Editing a minibinder against an archaeal Myb-like protein

The surface this binder covers belongs to a Myb-like domain-containing protein from Archaea. It is mostly helical, with a polar, acid-rich region from the middle of the chain and a strip of aromatic and aliphatic side chains near the C-terminus. The binder is a 76-residue helical miniprotein. Every structure and binding effect described here is computed, and none has been measured.

Target sequence: MKWLPEEVEVLKKLYGKKPAREIAKILRRSMYSIEKKARSLGLHRQDYWTKEEIEILEQHYTYASKEELLELLPKRTWNAIQNKAKQLGLKRRTRFKNEQDFKEYLESLRKVVEF

Starting binder: SELRRARLLAVTFDLMLAKAQSYIESQPVPEALKAEFRRLQRAVAVQKRAVAARIPSLADMSDVGDDGRDLGYRLQ

Co-folded model of the target and the binder:
Amino acid sequence: MKWLPEEVEVLKKLYGKKPAREIAKILRRSMYSIEKKARSLGLHRQDYWTKEEIEILEQHYTYASKEELLELLPKRTWNAIQNKAKQLGLKRRTRFKNEQDFKEYLESLRKVVEF
Amino acid sequence: SELRRARLLAVTFDLMLAKAQSYIESQPVPEALKAEFRRLQRAVAVQKRAVAARIPSLADMSDVGDDGRDLGYRLQ
């Protein structure tokens, strides 16, 4: 089936960031078609994030420095970290906004320590 | 692996404690929250000892002991 330029651009943006099954749903194409086209374009699956990497972002992205995040995620560029954090709905807060924000931070630490 | 997860947990604890300490040192914080922070510091210390005791490969790495063989790069 012929590929439209718009479909190729979507594939380039998403390949390696989402599972092929999900890309297939978005483009309404078979997984085979997705993989075949990606291969012909020279795309590689290097951007899948492990559970461990996702946990690091969820716990640290909001408050850790850029340098600390790069040390925790040495395989990732800052741009990749920011894009994944956006995808996960995480926001940067390099400072605590108020006392309630600090209380919530301590609670998150307690959950990690005790569990 | 279990070793890798244990190291990641230790780094996670240290980063979270450092951020909280920085806030306590720079802002007026109720004593109840300071007490909770100190309790968490102690809990982290207990967890780190427990994790270290359960990782024999770290205990078996006698050459990992920082004995000062790293000349000129020892930081204080």
């Amino acid at each position: 089936m012929k590929w439209l330029p718009e479909e190729v651009e979507v594939l380039k943006k998403l390949y390696g960031k989402k599972p092929a099954r999900e890309i297939a749903k978005i483009l309404r194409r078979s997984m085979y078609s997705i993989e075949k086209k990606a291969r012909s374009l020279g795309l590689h699956r290097q951007d899948y994030w492990t559970k461990e990497e996702i946990e690091i972002l969820e716990q640290h992205y909001t408050y850790a420095s850029k340098e600390e995040l790069l040390e925790l995620l040495p395989k990732r560029t800052w741009n990749a970290i920011q894009n994944k954090a956006k995808q996960l709905g995480l926001k940067r807060r390099t400072r605590f906004k108020n006392e309630q924000d600090f209380k919530e931070y301590l609670e998150s630490l307690r959950k990690v320590v005790e569990f | 692996s279990e070793l890798r997860r244990a190291r990641l947990l230790a780094v996670t604890f240290d980063l979270m404690l450092a951020k909280a300490q920085s806030y306590i040192e720079s802002q007026p914080v109720p004593e109840a929250l300071k007490a909770e922070f100190r309790r968490l510091q102690r809990a982290v210390a207990v967890q780190k000892r427990a994790v270290a005791a359960r990782i024999p490969s770290l205990a078996d790495m006698s050459d990992v002991g920082d004995d000062g063989r790293d000349l000129g790069y020892r930081l204080q």

Each trial edits the template, meaning the best design so far, and is compared with it. Edits always refer to the binder.

Grafting T12I onto the template loosens its predicted grip. T12, in the first helix, rests against the target's H60 and hydrogen bonds to it. Isoleucine keeps the branched shape but trades the hydroxyl for more hydrocarbon. The variant has no reliable pose, so its contacts are unknown, but the missing hydrogen bond is a likely cause.

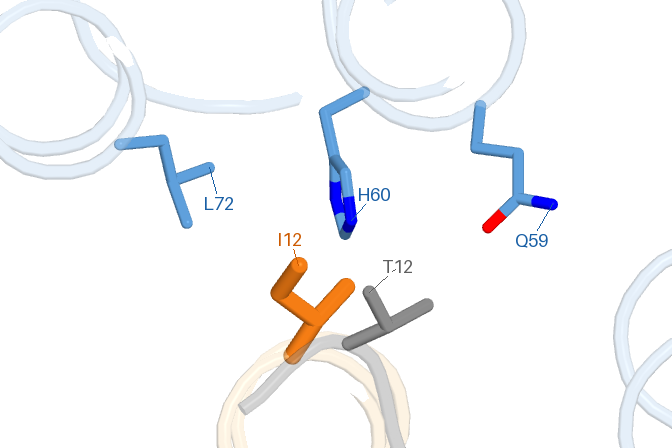
T12I overlaid on the template's pose near target Q59, H60 and L72, with the old side chain gray, the new one orange and target residues blue. The close-ups each come from a single predicted structure, whose polar contacts are dashed; a bond that most other predictions lack is treated as absent in the text.

For Y23K+L40D+Q47V, the model expects binding to fall. Y23 lies against target F96 and F102, while L40, in the second helix, covers target L106, L109 and R110. Both edits bring charge to largely nonpolar patches, and valine cannot make Q47's side-chain hydrogen bond to the backbone of target V113. No clear pose emerges, and any of these could be responsible.

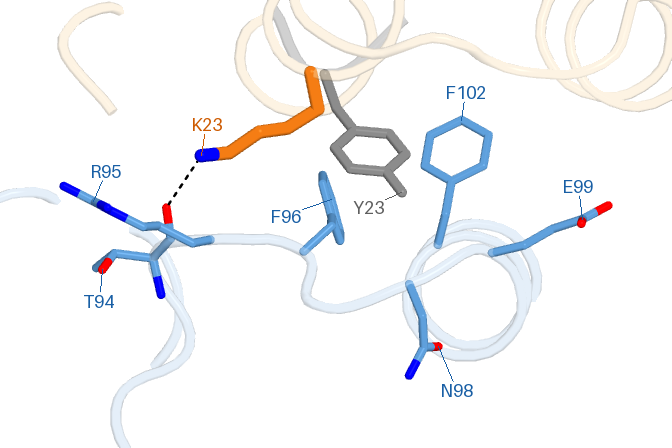
Y23K near target F96, E99 and F102.

The T12L+M16L+F37W mutant should bind less avidly than the template. Leucine removes the hydroxyl facing target H60 and replaces the flexible M16, which fits against target Y105 and L109. Tryptophan enlarges a residue that only grazes target L106. The model cannot place this variant with confidence.

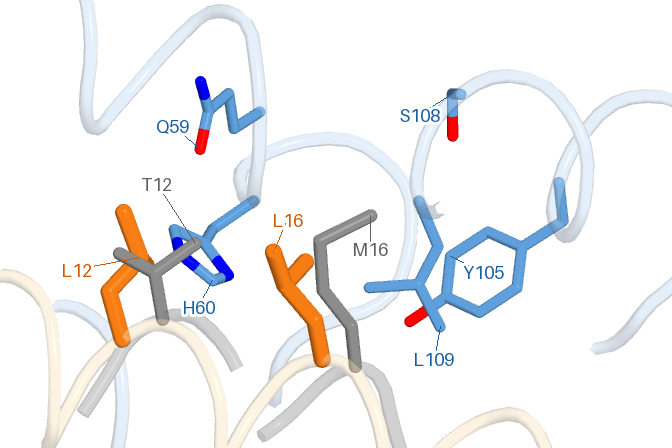
M16L and T12L overlaid on the template's pose near target H60, Y105 and L109.

With R4E+Y23I+L40Q, the computed verdict is destabilizing for binding. R4E puts an acid near the target's acidic E52, Y23I takes a ring away from target F96 and F102, and L40Q offers a polar amide to target L106 and L109. Each is a plausible cost, though the pose is too uncertain to check.

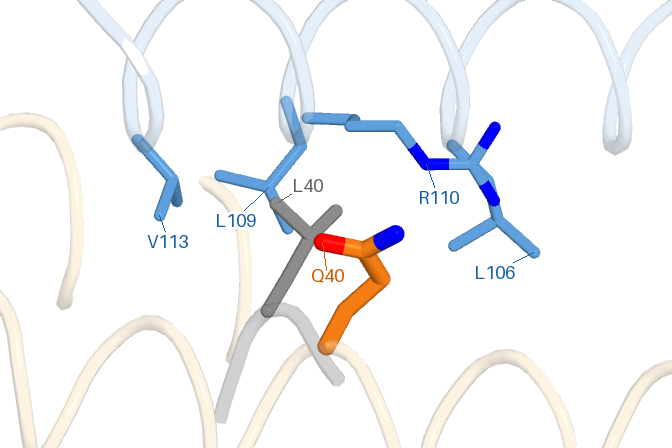
L40Q near target L106, L109, R110 and V113.

The K19Y+A20I+Y23W variant is predicted to bind worse. K19 runs alongside target Y63, F96 and Y105 and hydrogen bonds to the backbone of target Y63 and T94. A20 sits against target F102 and Y105. Enlarging both, along with Y23, may crowd this aromatic cluster, and no dependable pose is found.

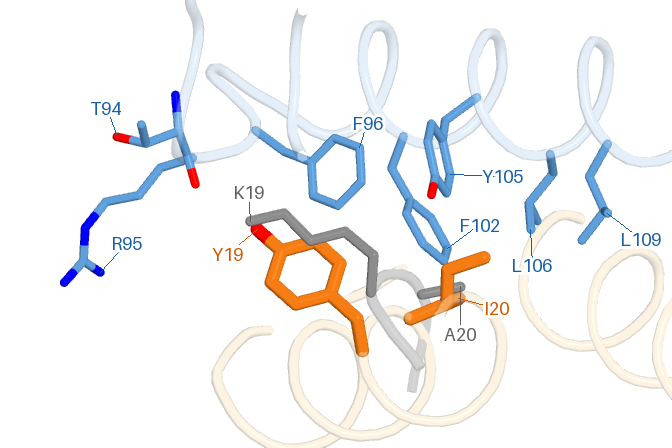
K19Y and A20I overlaid on the template's pose near target T94, F96, F102 and Y105.

Adding A20V+Y23R+I24D weakens the modelled grip. All these first-helix positions touch target F102. The edits add bulk at the small alanine and put charges beside a phenyl ring, which probably prefers nonpolar neighbours. The variant's placement is unresolved.

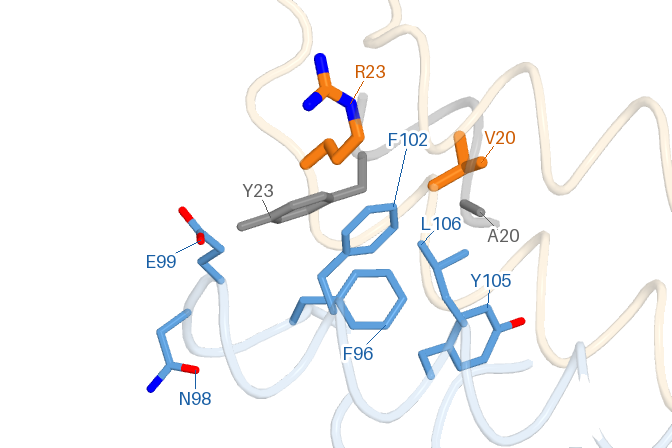
A20V and Y23R overlaid on the template's pose near target F96, F102 and Y105.

For T12R+K19Q+L40D, binding is expected to drop. Arginine is far longer than the threonine that meets target H60, glutamine lacks lysine's reach toward the target backbone, and aspartate suits target L106 and L109 poorly. Without a trustworthy pose, these possible costs cannot be ranked.

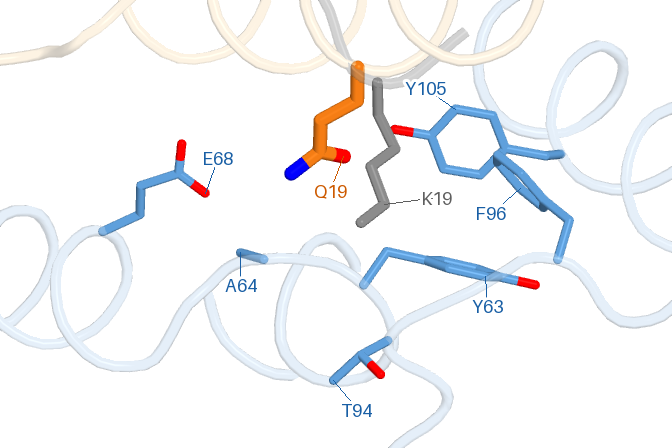
K19Q overlaid on the template's pose near target Y63, T94, F96 and Y105.

The L8D+F13N+M16P mutant is predicted to hold the target less tightly. L8 covers target I56 and F13 covers target V112 and V113, so both nonpolar patches are offered polar replacements. Proline may also distort the first helix where M16 meets target Y105 and L109. The model settles on no clear arrangement.

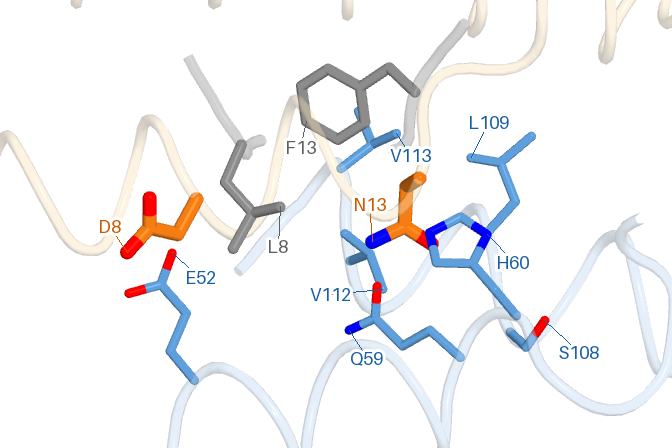
F13N and L8D overlaid on the template's pose near target E52, L109, V112 and V113.

R5M+Q47K+I55F is computed to be stabilizing for binding. At the second helix's position 47, a hydrogen bond to the backbone of target V113 gives way to one from lysine to the backbone of F115, the target's last residue. Methionine gives up R5's salt bridge with target E55, and the binder's loop position 55 makes no lasting contact before or after. Lysine's reach may help, but no edit is tested alone. This variant becomes the template.

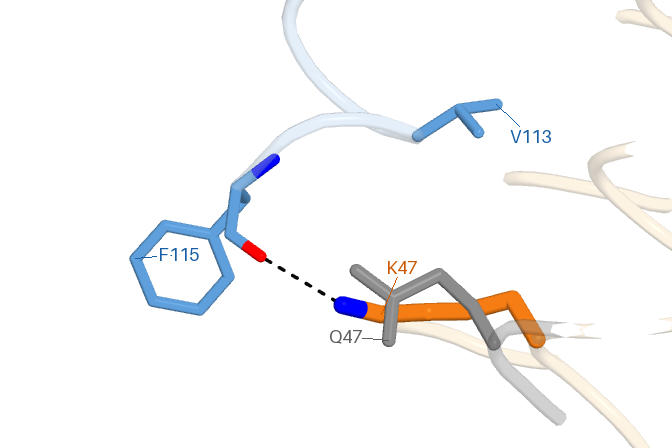
Q47K near target V113 and F115.

The L15I variant is predicted to bind far better. In the current template, this first-helix leucine touches only target E68, whereas isoleucine also lies against target H60 and L72. Elsewhere, T12 gains contact with target Q59, and K47 adds a hydrogen bond to the backbone of target V113. The side chain is the same size but branches nearer the backbone, which seems to seat the helix better. L15I is carried forward.

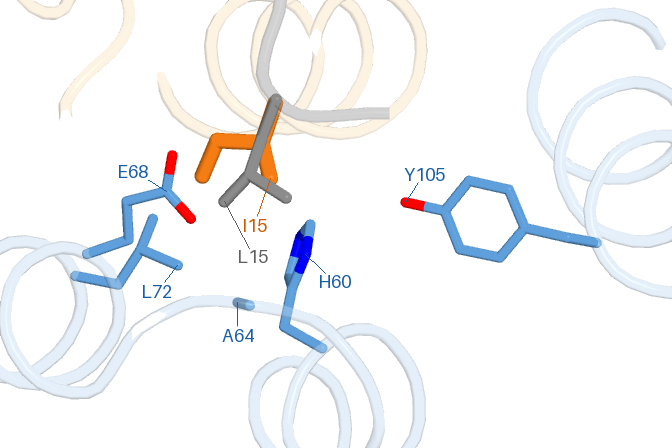
L15I near target H60, E68 and L72.

Introducing Q41E leaves the predicted grip about the same. Neither side chain at this second-helix position keeps contact with the target, which probably explains why the new charge matters little. T12 loses touch with target Q59, and the binder's E36 with target L106. The template stays as it is.

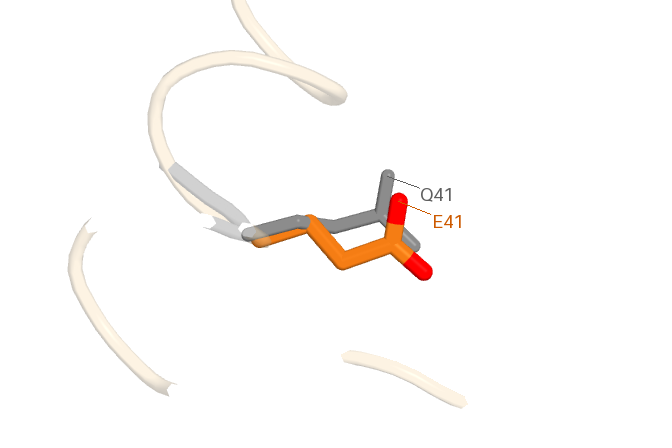
Q41E, with no target residue close enough to be drawn.

For M5R+F13I+Q41E, the model expects binding to rise. I13 covers target V112 and V113, as phenylalanine did, while the restored R5 and the new E41 make no lasting contact. The binder's L9 and T12 now reach target V112, and R39 forms a salt bridge with target E114, although V11 leaves target L72. A smaller residue 13 may let the helix settle closer, but its effect is not isolated. All three edits enter the template.

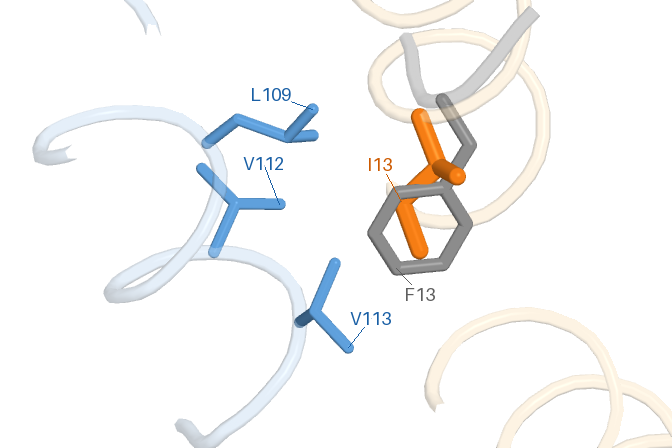
F13I near target L109, V112 and V113.

On this template, the T12I mutant should bind much less avidly. T12 now nestles against target Q59, H60 and V112 and still hydrogen bonds to H60. As before, isoleucine leaves no reliable pose, suggesting that this spot needs threonine's hydroxyl, its small size, or both.

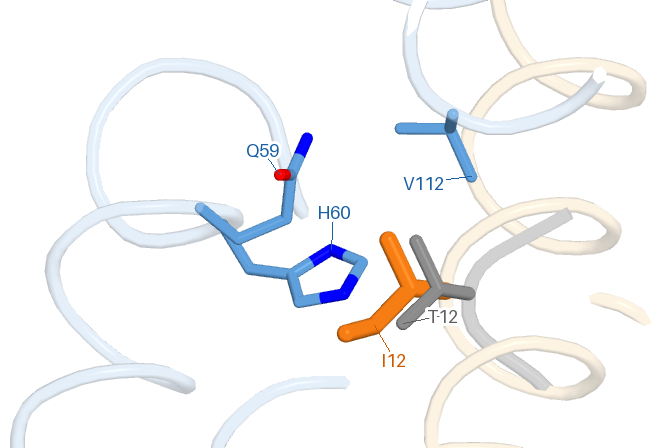
T12I overlaid on the template's pose near target Q59, H60 and V112.

For I15M+Y23A+L33F, the computed verdict is weaker binding. M15 keeps the contacts with target H60, E68 and L72, and A23 still touches target F96 and F102, though with much less side chain to offer. In the second helix, F33 keeps target E99, F102 and K103 but loses L106. The binder's A20 gains target Y105, while L17 leaves target L109 and the bridge from R39 to target E114 breaks. The fit may be looser overall, with no single edit clearly at fault.

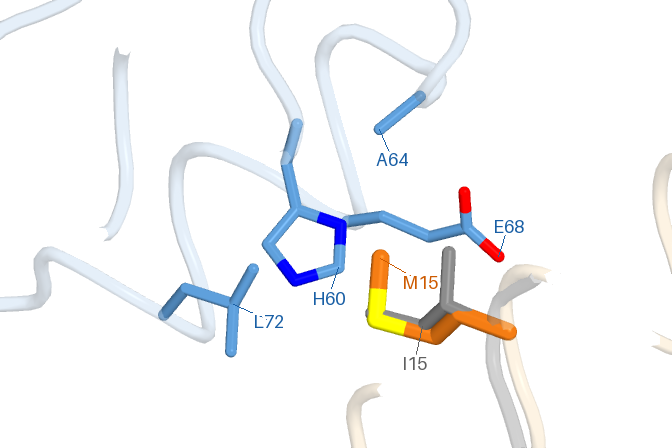
I15M near target H60, E68 and L72.

The L9W+M16F+R39K variant is expected to bind worse. W9 hydrogen bonds to the backbone of target V112, which leucine simply leaned on. F16 adds target H60 and V112 to methionine's contacts with Y105, S108 and L109. However, K39 does not keep the salt bridge with target E114, T12 loses its hydrogen bond to target H60 and its contact with Q59, and L17 leaves target L109. The larger rings may win their contacts by displacing more useful ones.

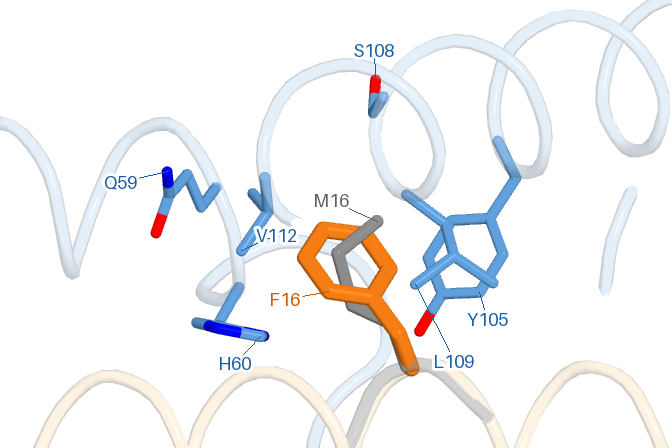
M16F near target H60, Y105, S108, L109 and V112.

Grafting R5P+A20R+L40F onto the template greatly loosens its predicted grip. R5 has no lasting target contact, but proline can disturb its helix. A20R puts a long, charged side chain against target F102, and L40F puts a rigid ring where leucine fits target L106, L109 and R110. Crowding is plausible, though there is no credible pose to inspect.

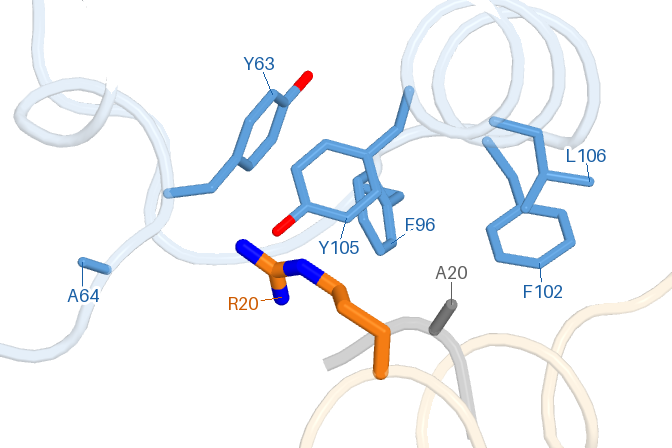
A20R overlaid on the template's pose near target F96, F102 and Y105.

For K19Y+I24L+A43W, the model expects binding to fall sharply. Tyrosine removes the amine that bonds to the backbone of target Y63 and T94, leucine reshapes the contact with target F102, and tryptophan adds bulk where A43 just brushes target V113. The pose is undetermined, so the blame cannot be assigned.

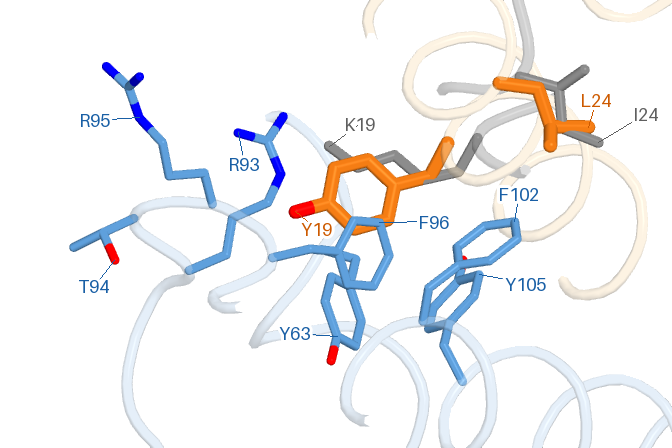
K19Y and I24L near target Y63, T94, F96 and F102.

The best design overall is the template from the twelfth trial. It differs from the start by F13I+L15I+Q41E+Q47K+I55F, has a confidently modelled interface and is predicted to bind far better.

Final binder: SELRRARLLAVTIDIMLAKAQSYIESQPVPEALKAEFRRLERAVAVKKRAVAARFPSLADMSDVGDDGRDLGYRLQ

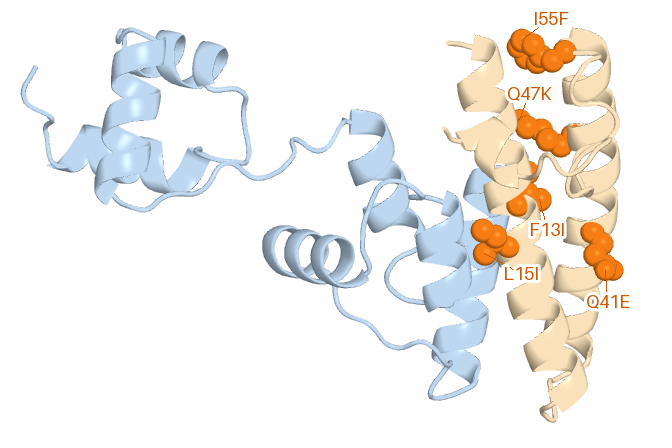
The final complex, with the target pale blue, the binder pale orange and side chains that differ from the start as orange spheres.

For this target, the predictions favor a small, hydrogen-bonding threonine at binder position 12, facing target H60, and isoleucine at 15, against target H60, E68 and L72. These preferences have the firmest support because single edits test them.

The remaining preferences are inferred from grouped edits and modelled contacts. Along the target's C-terminal helix, they point to moderately sized nonpolar residues: the binder's L9 and I13 on target V112, M16 and L17 on target L109, and L33 and L40 on target L106. Target F102 appears suited to a small A20 accompanied by Y23 and I24. Long, basic side chains supply polar links, with K19 reaching the backbone of target Y63 and T94, K47 the backbone of target F115, and R4 and R39 the target's E52 and E114.

The predictions argue against replacing T12 with a larger nonpolar residue. More tentatively, they disfavor charges on the nonpolar patches, prolines in the first helix, and extra bulk at positions 16, 19, 20 and 40, even when it brings new contacts.